# Shaping an antibody Fv against glutaredoxin

The target was glutaredoxin from Betaproteobacteria.

Target sequence: MYTSNFCPYCTHAEKLLNKKGLNNINKIFIDKSQDDLLQMIEITGRRTVPQIFINDQHIGGFDDLRKFDQSGELDKVISNSTI

Starting Fv, numbered sequentially along each chain: VH: EVKLEESGGGLVQPGGSMKLSCAASGFDISKYFIDWVRQSPEKGLEWVAEIKIKKHNYAIHYAESVKGRFTVSRDDSKSSVYLQMNSLRAEDTGIYYCSGKNFEYWGQGTLVTVSA VL: QVVLTQSPGIMSASPGEKVTITCSASSSEGDIYWFQQKPGTSPKLWIYSTSGLISGVPARFRGSGSGTSYSLTISRMEAEDAATYYCQQRGETSITFGGGTKLEIK

Co-folded model of the target and the binder:
Amino acid sequence: MYTSNFCPYCTHAEKLLNKKGLNNINKIFIDKSQDDLLQMIEITGRRTVPQIFINDQHIGGFDDLRKFDQSGELDKVISNSTI
Amino acid sequence: EVKLEESGGGLVQPGGSMKLSCAASGFDISKYFIDWVRQSPEKGLEWVAEIKIKKHNYAIHYAESVKGRFTVSRDDSKSSVYLQMNSLRAEDTGIYYCSGKNFEYWGQGTLVTVSA
Amino acid sequence: QVVLTQSPGIMSASPGEKVTITCSASSSEGDIYWFQQKPGTSPKLWIYSTSGLISGVPARFRGSGSGTSYSLTISRMEAEDAATYYCQQRGETSITFGGGTKLEIK
């Protein structure tokens, strides 16, 4: 997950993932490295945090994660990863 | 030497059209999103549009104030980005900058004056 | 859409004074970026992602804040810091600048 230290939506995204049992989140803080910020933009095409990846799949930001969860797709990905 | 250079500005009547060019040298423009930003004494800095890179389908976003009237395009083989401005209004008057590498690179700007 | 309100619009500071410029956002859409602009020149990216200093920016500059309230601070004003400062917030499909703060040296 690309994140920053002062990001409410990043906190919301982490809380959602924690509720689903995903507690070991690899975080990349773009506010600490301009190169990581530029890499996030190049990889995702997005200029905002959070940017969430699950099994190397770009899910998107918080709104994308919320929709991914509400559709049941997040539960499917979690179930496949535990198998 | 990294350089962005805007051109094509000038005087135009309300309702008229104008096309601005942004030429890059000293770096690979194809790696970076390009933004158009304008500046006036009344409004200060105002973001106009963003055009993404080939990897992201050259996707474009516009400020609401220009949506439907302005069109951004890019030609990476010519190291250039363009801003087609139609249905110009007095409030479109200002200095137009192109910017790259997440606003690290800026041109000198080109003046657009929309006046009856 | 997002509105960024900078305060004050104009201020003066003596050399060595601490300077604080604020940027208030109408909604919490993303991190704040800061730009410095001197007369007759293009804007310069100065602070990225709320608190990151661009290479070459003097260490006396600091960015901070969260949510809807952000600030740019100069610990000790120098004559070369006289400029107009703009904040910028990045949304997913749009970008907004603040109205600017003109900082003058006394």

Every structure and binding effect described here was computed, not measured.

## The loops around Arg47

Round 1 swapped VL Ser28Gln, Tyr48Phe and Gly91Pro. VL Tyr48 had lain against target Asp31, Ser33 and Gln34, with hydrogen bonds to the backbone, while the other two grazed the target. The set was predicted to be tolerated, and the start remained the working design. VL Phe48 kept the packing without the bonds, perhaps offset by VL Gln28 meeting target Pro8.

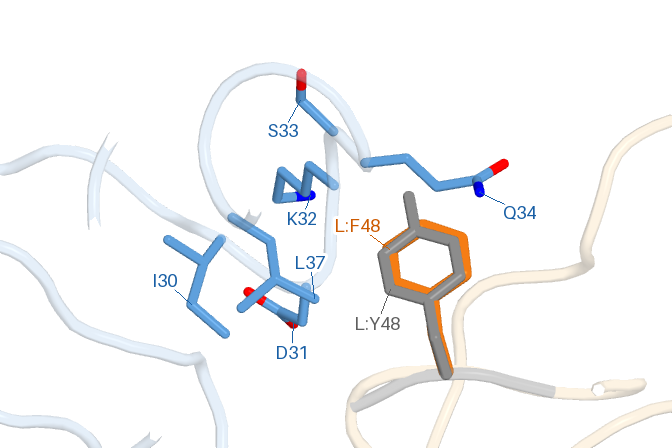
VL Tyr48Phe near Asp31, Ser33 and Gln34, with the old side chain gray, the new one orange and target residues blue. Throughout, dashed lines are the polar contacts of just the one model drawn; the discussion ignores those that don't recur across predictions.

Round 2 combined VH Asp35Thr, removing a salt bridge to target Arg47, with VL Ser28Leu and Gly52Asn at marginal contacts. Computed binding fell sharply. No reliable pose emerged, so the lost charge pair was only a suspect.

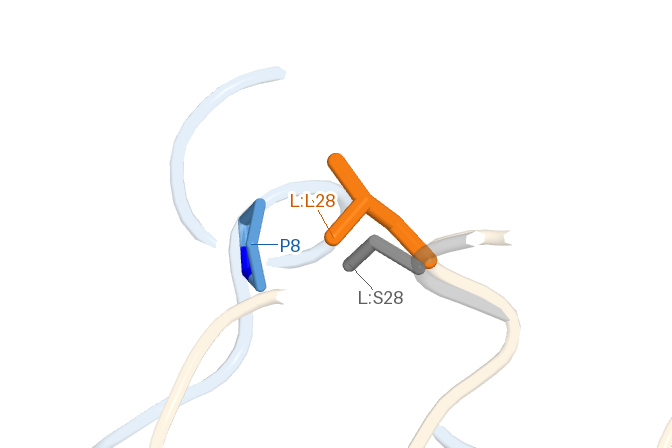
VL Ser28Leu beside target Pro8.

Round 3 tried VH Phe103Ile with VL Ser49Leu and Ile54Ser. VL Ser49 had rested on target Asp31; the others brushed target Arg47 and Gln34. The variant scored below the working design. VL Leu49 reached target Ile30 and Leu37, but the salt bridges from VH Asp35 and Lys55 disappeared, suggesting that the extra bulk shifted the fit.

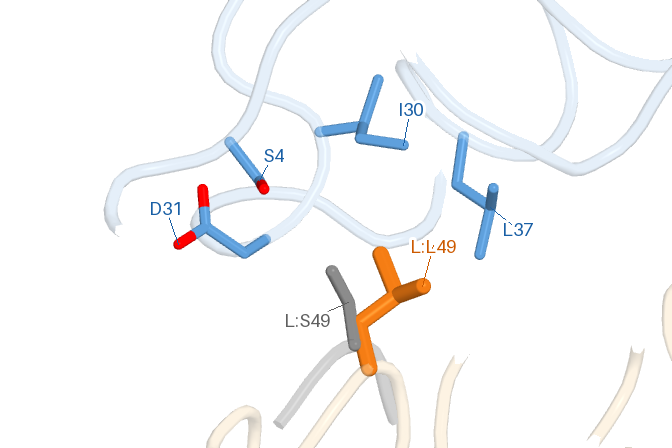
VL Ser49Leu among target Ser4, Ile30, Asp31 and Leu37.

In round 4, VH Glu50Gln and Lys55His replaced the salt-bridge partners of target Arg47 and Glu42, alongside VL Glu29Val near target Tyr9. This was predicted to be severely damaging. The lost charges were a plausible cause, though the model found no dependable pose.

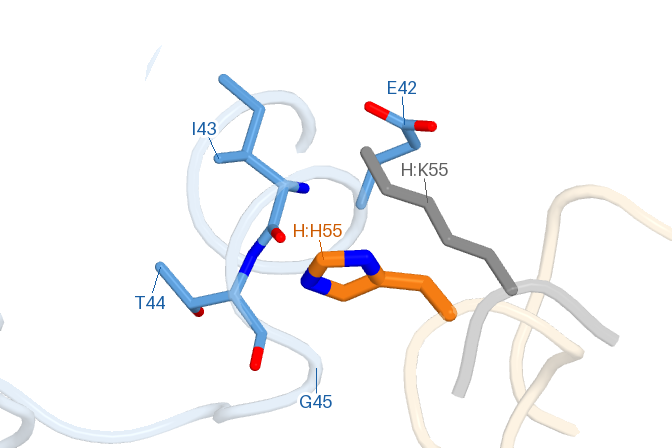
VH Lys55His, laid onto the earlier pose, near target Glu42 through Gly45.

Round 5 made VH Lys55Asn, again removing the partner of target Glu42, plus VL Asp31Pro and Gly52Ser. VL Asp31 had hydrogen-bonded to target Ser4, and VL Gly52 had skimmed target Asp31. Computed binding dropped steeply, and an uncertain pose left the cause unresolved.

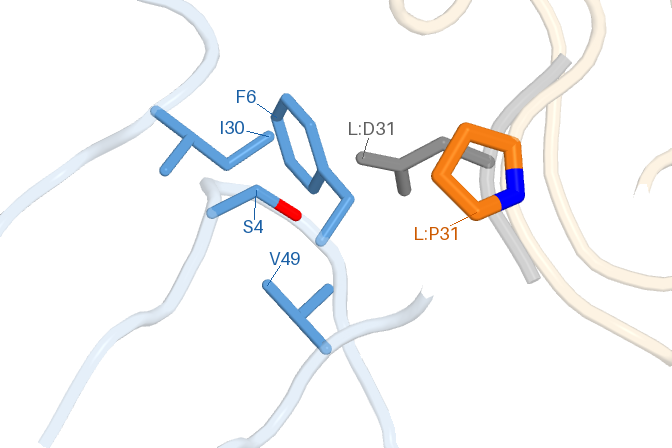
VL Asp31Pro near target Ser4, Phe6 and Val49.

Round 6 brought VL Glu29Arg, Ile54Gln and Arg90His. The first two positions had grazed target Tyr9 and Gln34, while VL Arg90 had sat close to target Arg47. The combination was predicted to be advantageous and became the working design. VL Gln54 hydrogen-bonded to target Gln34, and target Arg47 gained packing from VL His90 and a hydrogen bond from VH Asn102. Relief of like-charge repulsion probably contributed.

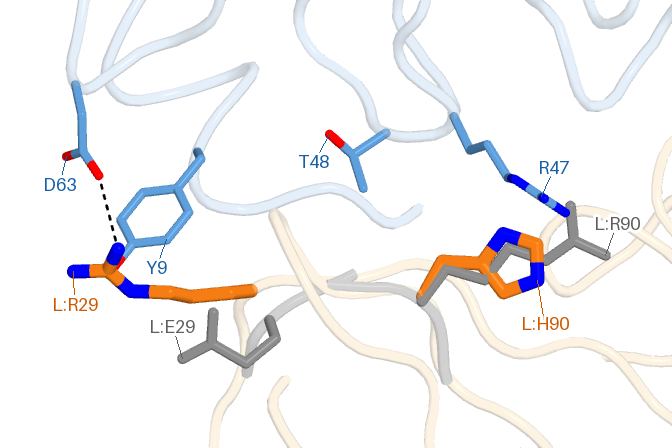
VL Arg90His and Glu29Arg with target Tyr9, Arg47 and Thr48.

Round 7 paired VH Asn102Ile with VL Ser28Met and Thr50Leu. VH Asn102 had touched target Ile41 and bonded to Arg47; the VL residues had lain by target Pro8 and Phe6. Computed binding went down. VH Ile102 spread over target Leu37, Leu38 and Ile41, apparently too little compensation for lost hydrogen bonds to Arg47 and, from VH Glu104, to Gln34.

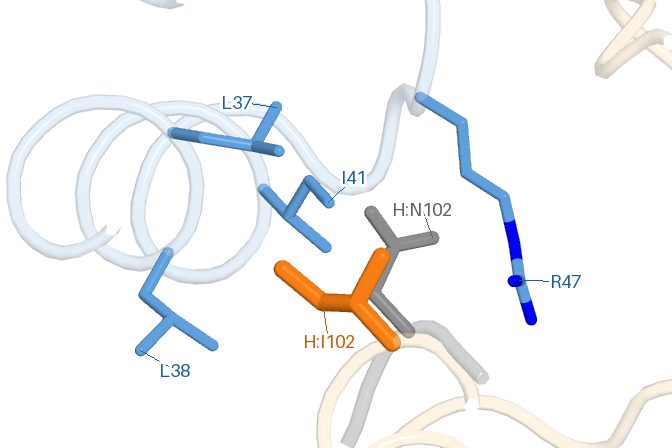
VH Asn102Ile among target Leu37, Leu38, Ile41 and Arg47.

## The Cys7 loop and the Gln34 helix

Round 8 introduced VH Glu104Gln with VL Gly30Tyr and Asp31Pro. VH Glu104 had originally bonded to target Gln34, VL Asp31 had bonded to target Ser4, and VL Gly30 had made no stable contact. This scored above the working design and replaced it. VL Tyr30 covered target Tyr9 and Thr48, VL Pro31 met target Cys7 and Val49, and VH Gln104 bonded to Gln34. VL Arg29 also paired backbone to backbone with target Tyr9. The two rings probably improved the loop's fit, which suggested that proline alone had not explained round 5.

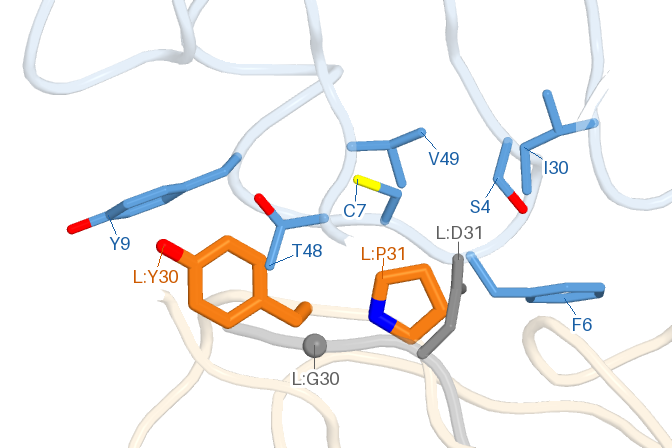
VL Asp31Pro and Gly30Tyr with target Cys7, Tyr9, Thr48 and Val49.

Round 9 tested VH Gln104Tyr with VL Ser49Lys and Ser51Met, replacing hydrogen-bond partners of target Gln34, Ser4 and Asp31, respectively. The predicted damage was large. VL Lys49 reached the backbone of target Arg47, but all those bonds vanished, as did the salt bridge to target Glu42. The larger side chains may have displaced the Fv.

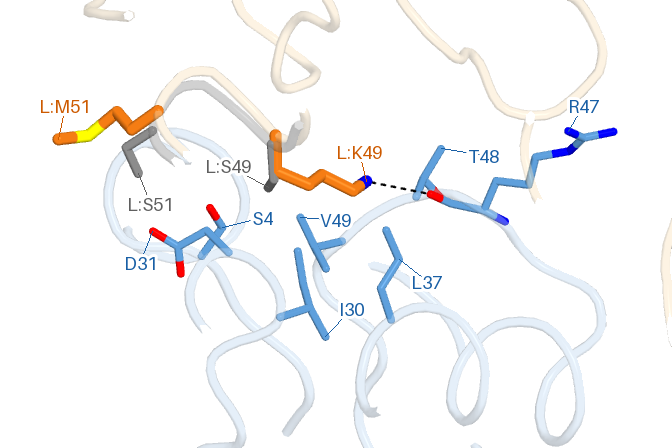
VL Ser49Lys and Ser51Met near target Ser4, Asp31 and Arg47.

Round 10 swapped VH Lys101Leu, on target Leu38, and VL Tyr48Arg and Gln54Phe, both bonded to the target's Gln34 helix. Computed binding held about level, and the working design stayed. VL Arg48 bonded to target Gln34 and the backbone of Ile30 and Asp31, while VL Phe54 and VH Leu101 maintained contact with the helix. This surface seemed to accept different chemistry provided it stayed covered.

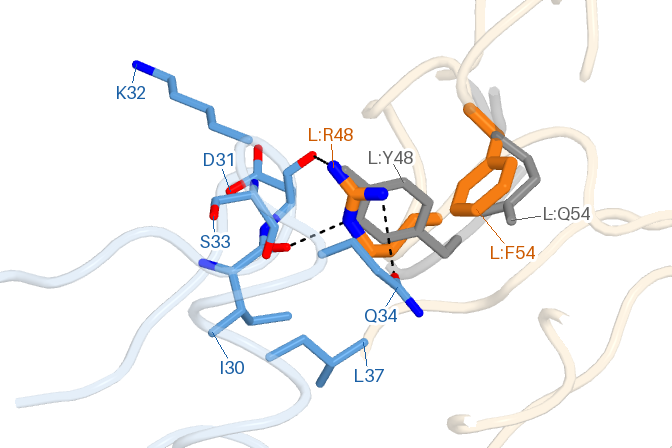
VL Tyr48Arg and Gln54Phe along target Ile30 through Gln34 and Leu37.

## The Gly45 turn and the surrounding loops

Round 11 involved VH Phe33Ile and His56Met with VL His90Asn. VH Phe33 had spanned target Ile41, Gly45 and Arg47, VH His56 had bonded to the backbone of target Glu42 and Gly45, and VL His90 had by then only brushed Arg47 and Thr48. The variant scored below the working design. VH Ile33 retained only Arg47, and VH Met56 packed without hydrogen bonding, probably loosening the hold on this turn.

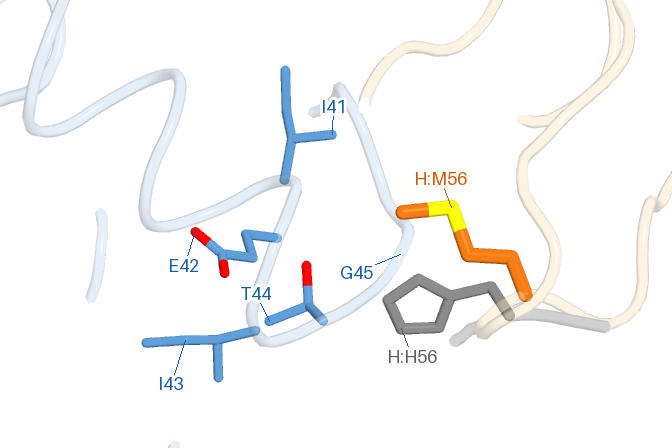
VH His56Met beside target Ile41 through Gly45.

Round 12 reverted VL Arg29Glu and Tyr30Gly, both lying on target Tyr9, and added VL Gln54Ala at the hydrogen bond to target Gln34. Computed binding plunged. The grip on Tyr9 largely dissolved, Gln34 lost hydrogen bonds, and VL Pro31 left target Cys7, suggesting that the loop's residues worked together.

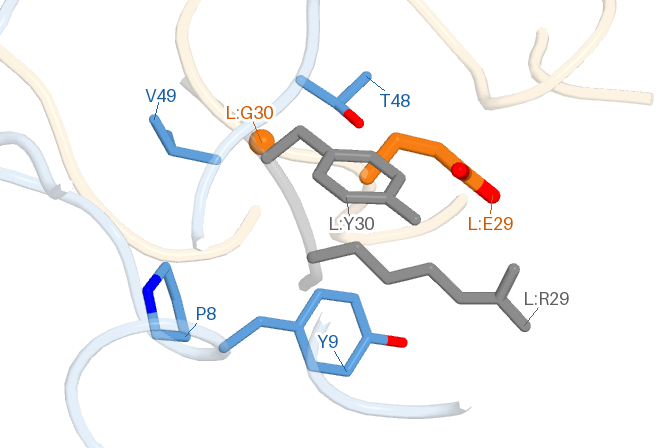
VL Tyr30Gly and Arg29Glu near target Pro8, Tyr9 and Thr48.

In round 13, VH Phe33Leu and Asn102Gly changed two residues touching target Ile41 and Arg47, while VL Gly91Tyr changed one grazing target Thr48. The set was predicted to be damaging. Neither VH replacement reached Ile41, and VL Tyr91 added little, so an uncovered hydrophobic patch was a likely cause.

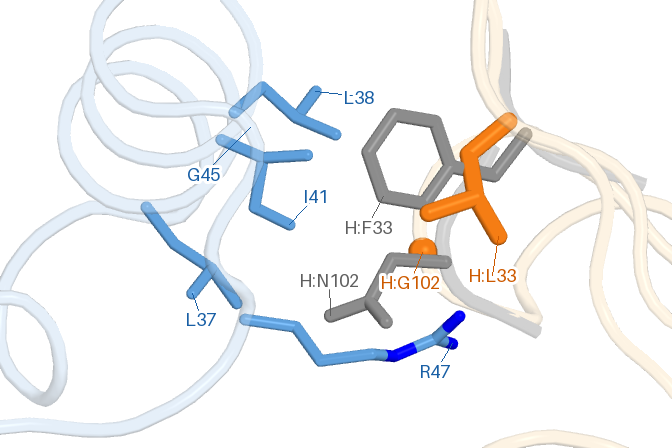
VH Phe33Leu and Asn102Gly near target Ile41, Gly45 and Arg47.

Round 14 applied VH Lys55Ser and VL Arg29Leu and Tyr48Asn, at residues engaging target Glu42, Tyr9 and the Gln34 helix, respectively. It scored far below the working design. The salt bridge and the backbone pairing with Tyr9 were lost, and VL Asn48 touched only Gln34. Any of these could have mattered.

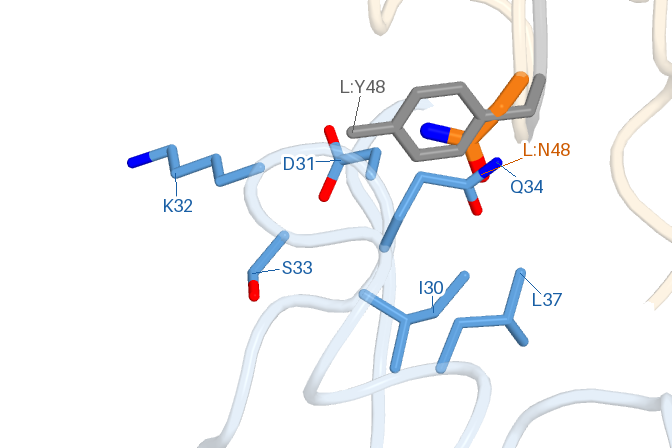
VL Tyr48Asn beside target Asp31, Ser33 and Gln34.

Round 15 made VL Pro31Gly, Thr50Ser and Ile95Thr. The first had rested on target Cys7 and Val49, the second on Phe6, and the third had skimmed Arg47. Computed binding went down heavily. VL Gly31 and Ser50 made no lasting contact, and the pairing with target Tyr9 broke, consistent with lost packing and a more flexible loop.

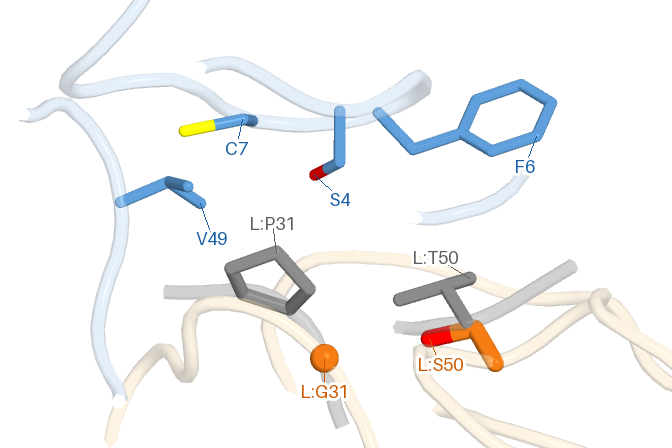
VL Pro31Gly and Thr50Ser near target Phe6, Cys7 and Val49.

Round 16 combined VH Asp35Glu, at the salt bridge to target Arg47, with VL Ser49Arg and Ser51Ala, which had bonded to target Ser4 and Asp31. The result was predicted to be strongly damaging. VH Glu35 kept its bridge and VL Arg49 formed one with target Asp31, but VL Ala51 lost contact and VH Lys55 lost target Glu42. As in rounds 3 and 9, bulk at VL 49 may have disturbed the distant side of the interface.

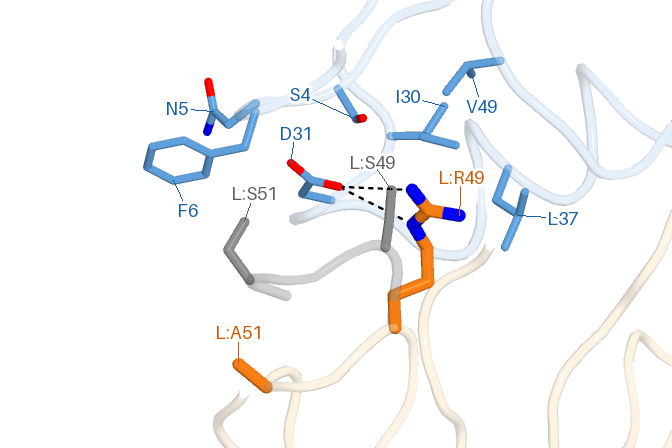
VL Ser49Arg and Ser51Ala near target Ser4, Phe6 and Asp31.

Round 17 tried VH Asn102Val with VL Ser28Tyr and Gln54Asn, at contacts with target Ile41 and Arg47, Pro8, and Gln34, respectively. Computed binding declined. VL Tyr28 and Asn54 preserved their contacts, but VH Val102 packed on target Leu38 and Ile41 without bonding to Arg47, a plausible cost as in round 7.

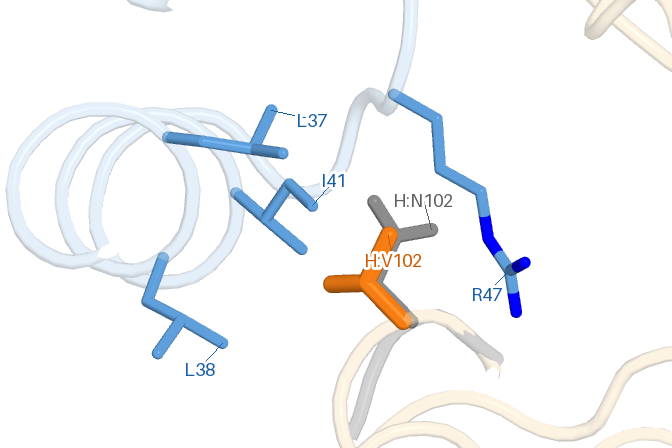
VH Asn102Val among target Leu38, Ile41 and Arg47.

## What the target wants

The best design was that of round 8, carrying VH Glu104Gln and VL Glu29Arg, Gly30Tyr, Asp31Pro, Ile54Gln and Arg90His. Its predicted binding was far better than the start's, with a confidently modelled interface.

Final Fv: VH: EVKLEESGGGLVQPGGSMKLSCAASGFDISKYFIDWVRQSPEKGLEWVAEIKIKKHNYAIHYAESVKGRFTVSRDDSKSSVYLQMNSLRAEDTGIYYCSGKNFQYWGQGTLVTVSA VL: QVVLTQSPGIMSASPGEKVTITCSASSSRYPIYWFQQKPGTSPKLWIYSTSGLQSGVPARFRGSGSGTSYSLTISRMEAEDAATYYCQQHGETSITFGGGTKLEIK

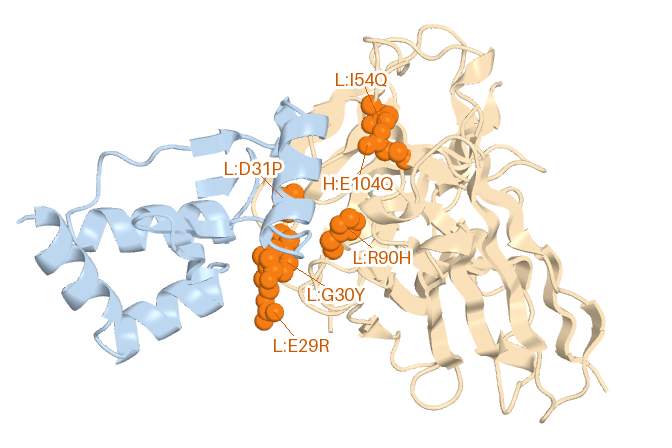
The final complex, with the target pale blue, the binder pale orange and side chains that differ from the start as orange spheres.

Since swaps always came in groups, individual preferences were inferences. The predictions favored surrounding target Arg47 with acids at VH 35 and 50 and a polar asparagine at VH 102, without a competing arginine at VL 90. Along target Ile41 to Gly45, they favored an aromatic ring at VH 33, a positive charge at VH 55 and a hydrogen-bonding histidine at VH 56.

On the other side, they favored VL Arg29, Tyr30 and Pro31 against target Cys7, Tyr9 and Val49, and small hydroxyl side chains at VL 49 to 51. The target's Gln34 helix was more permissive, suiting a large residue at VL 48 and glutamines at VL 54 and VH 104. The things to avoid were bulk at VL 49, glycine at VL 30 or 31, and giving up the polar contacts with target Arg47 and Glu42 for extra hydrophobic packing.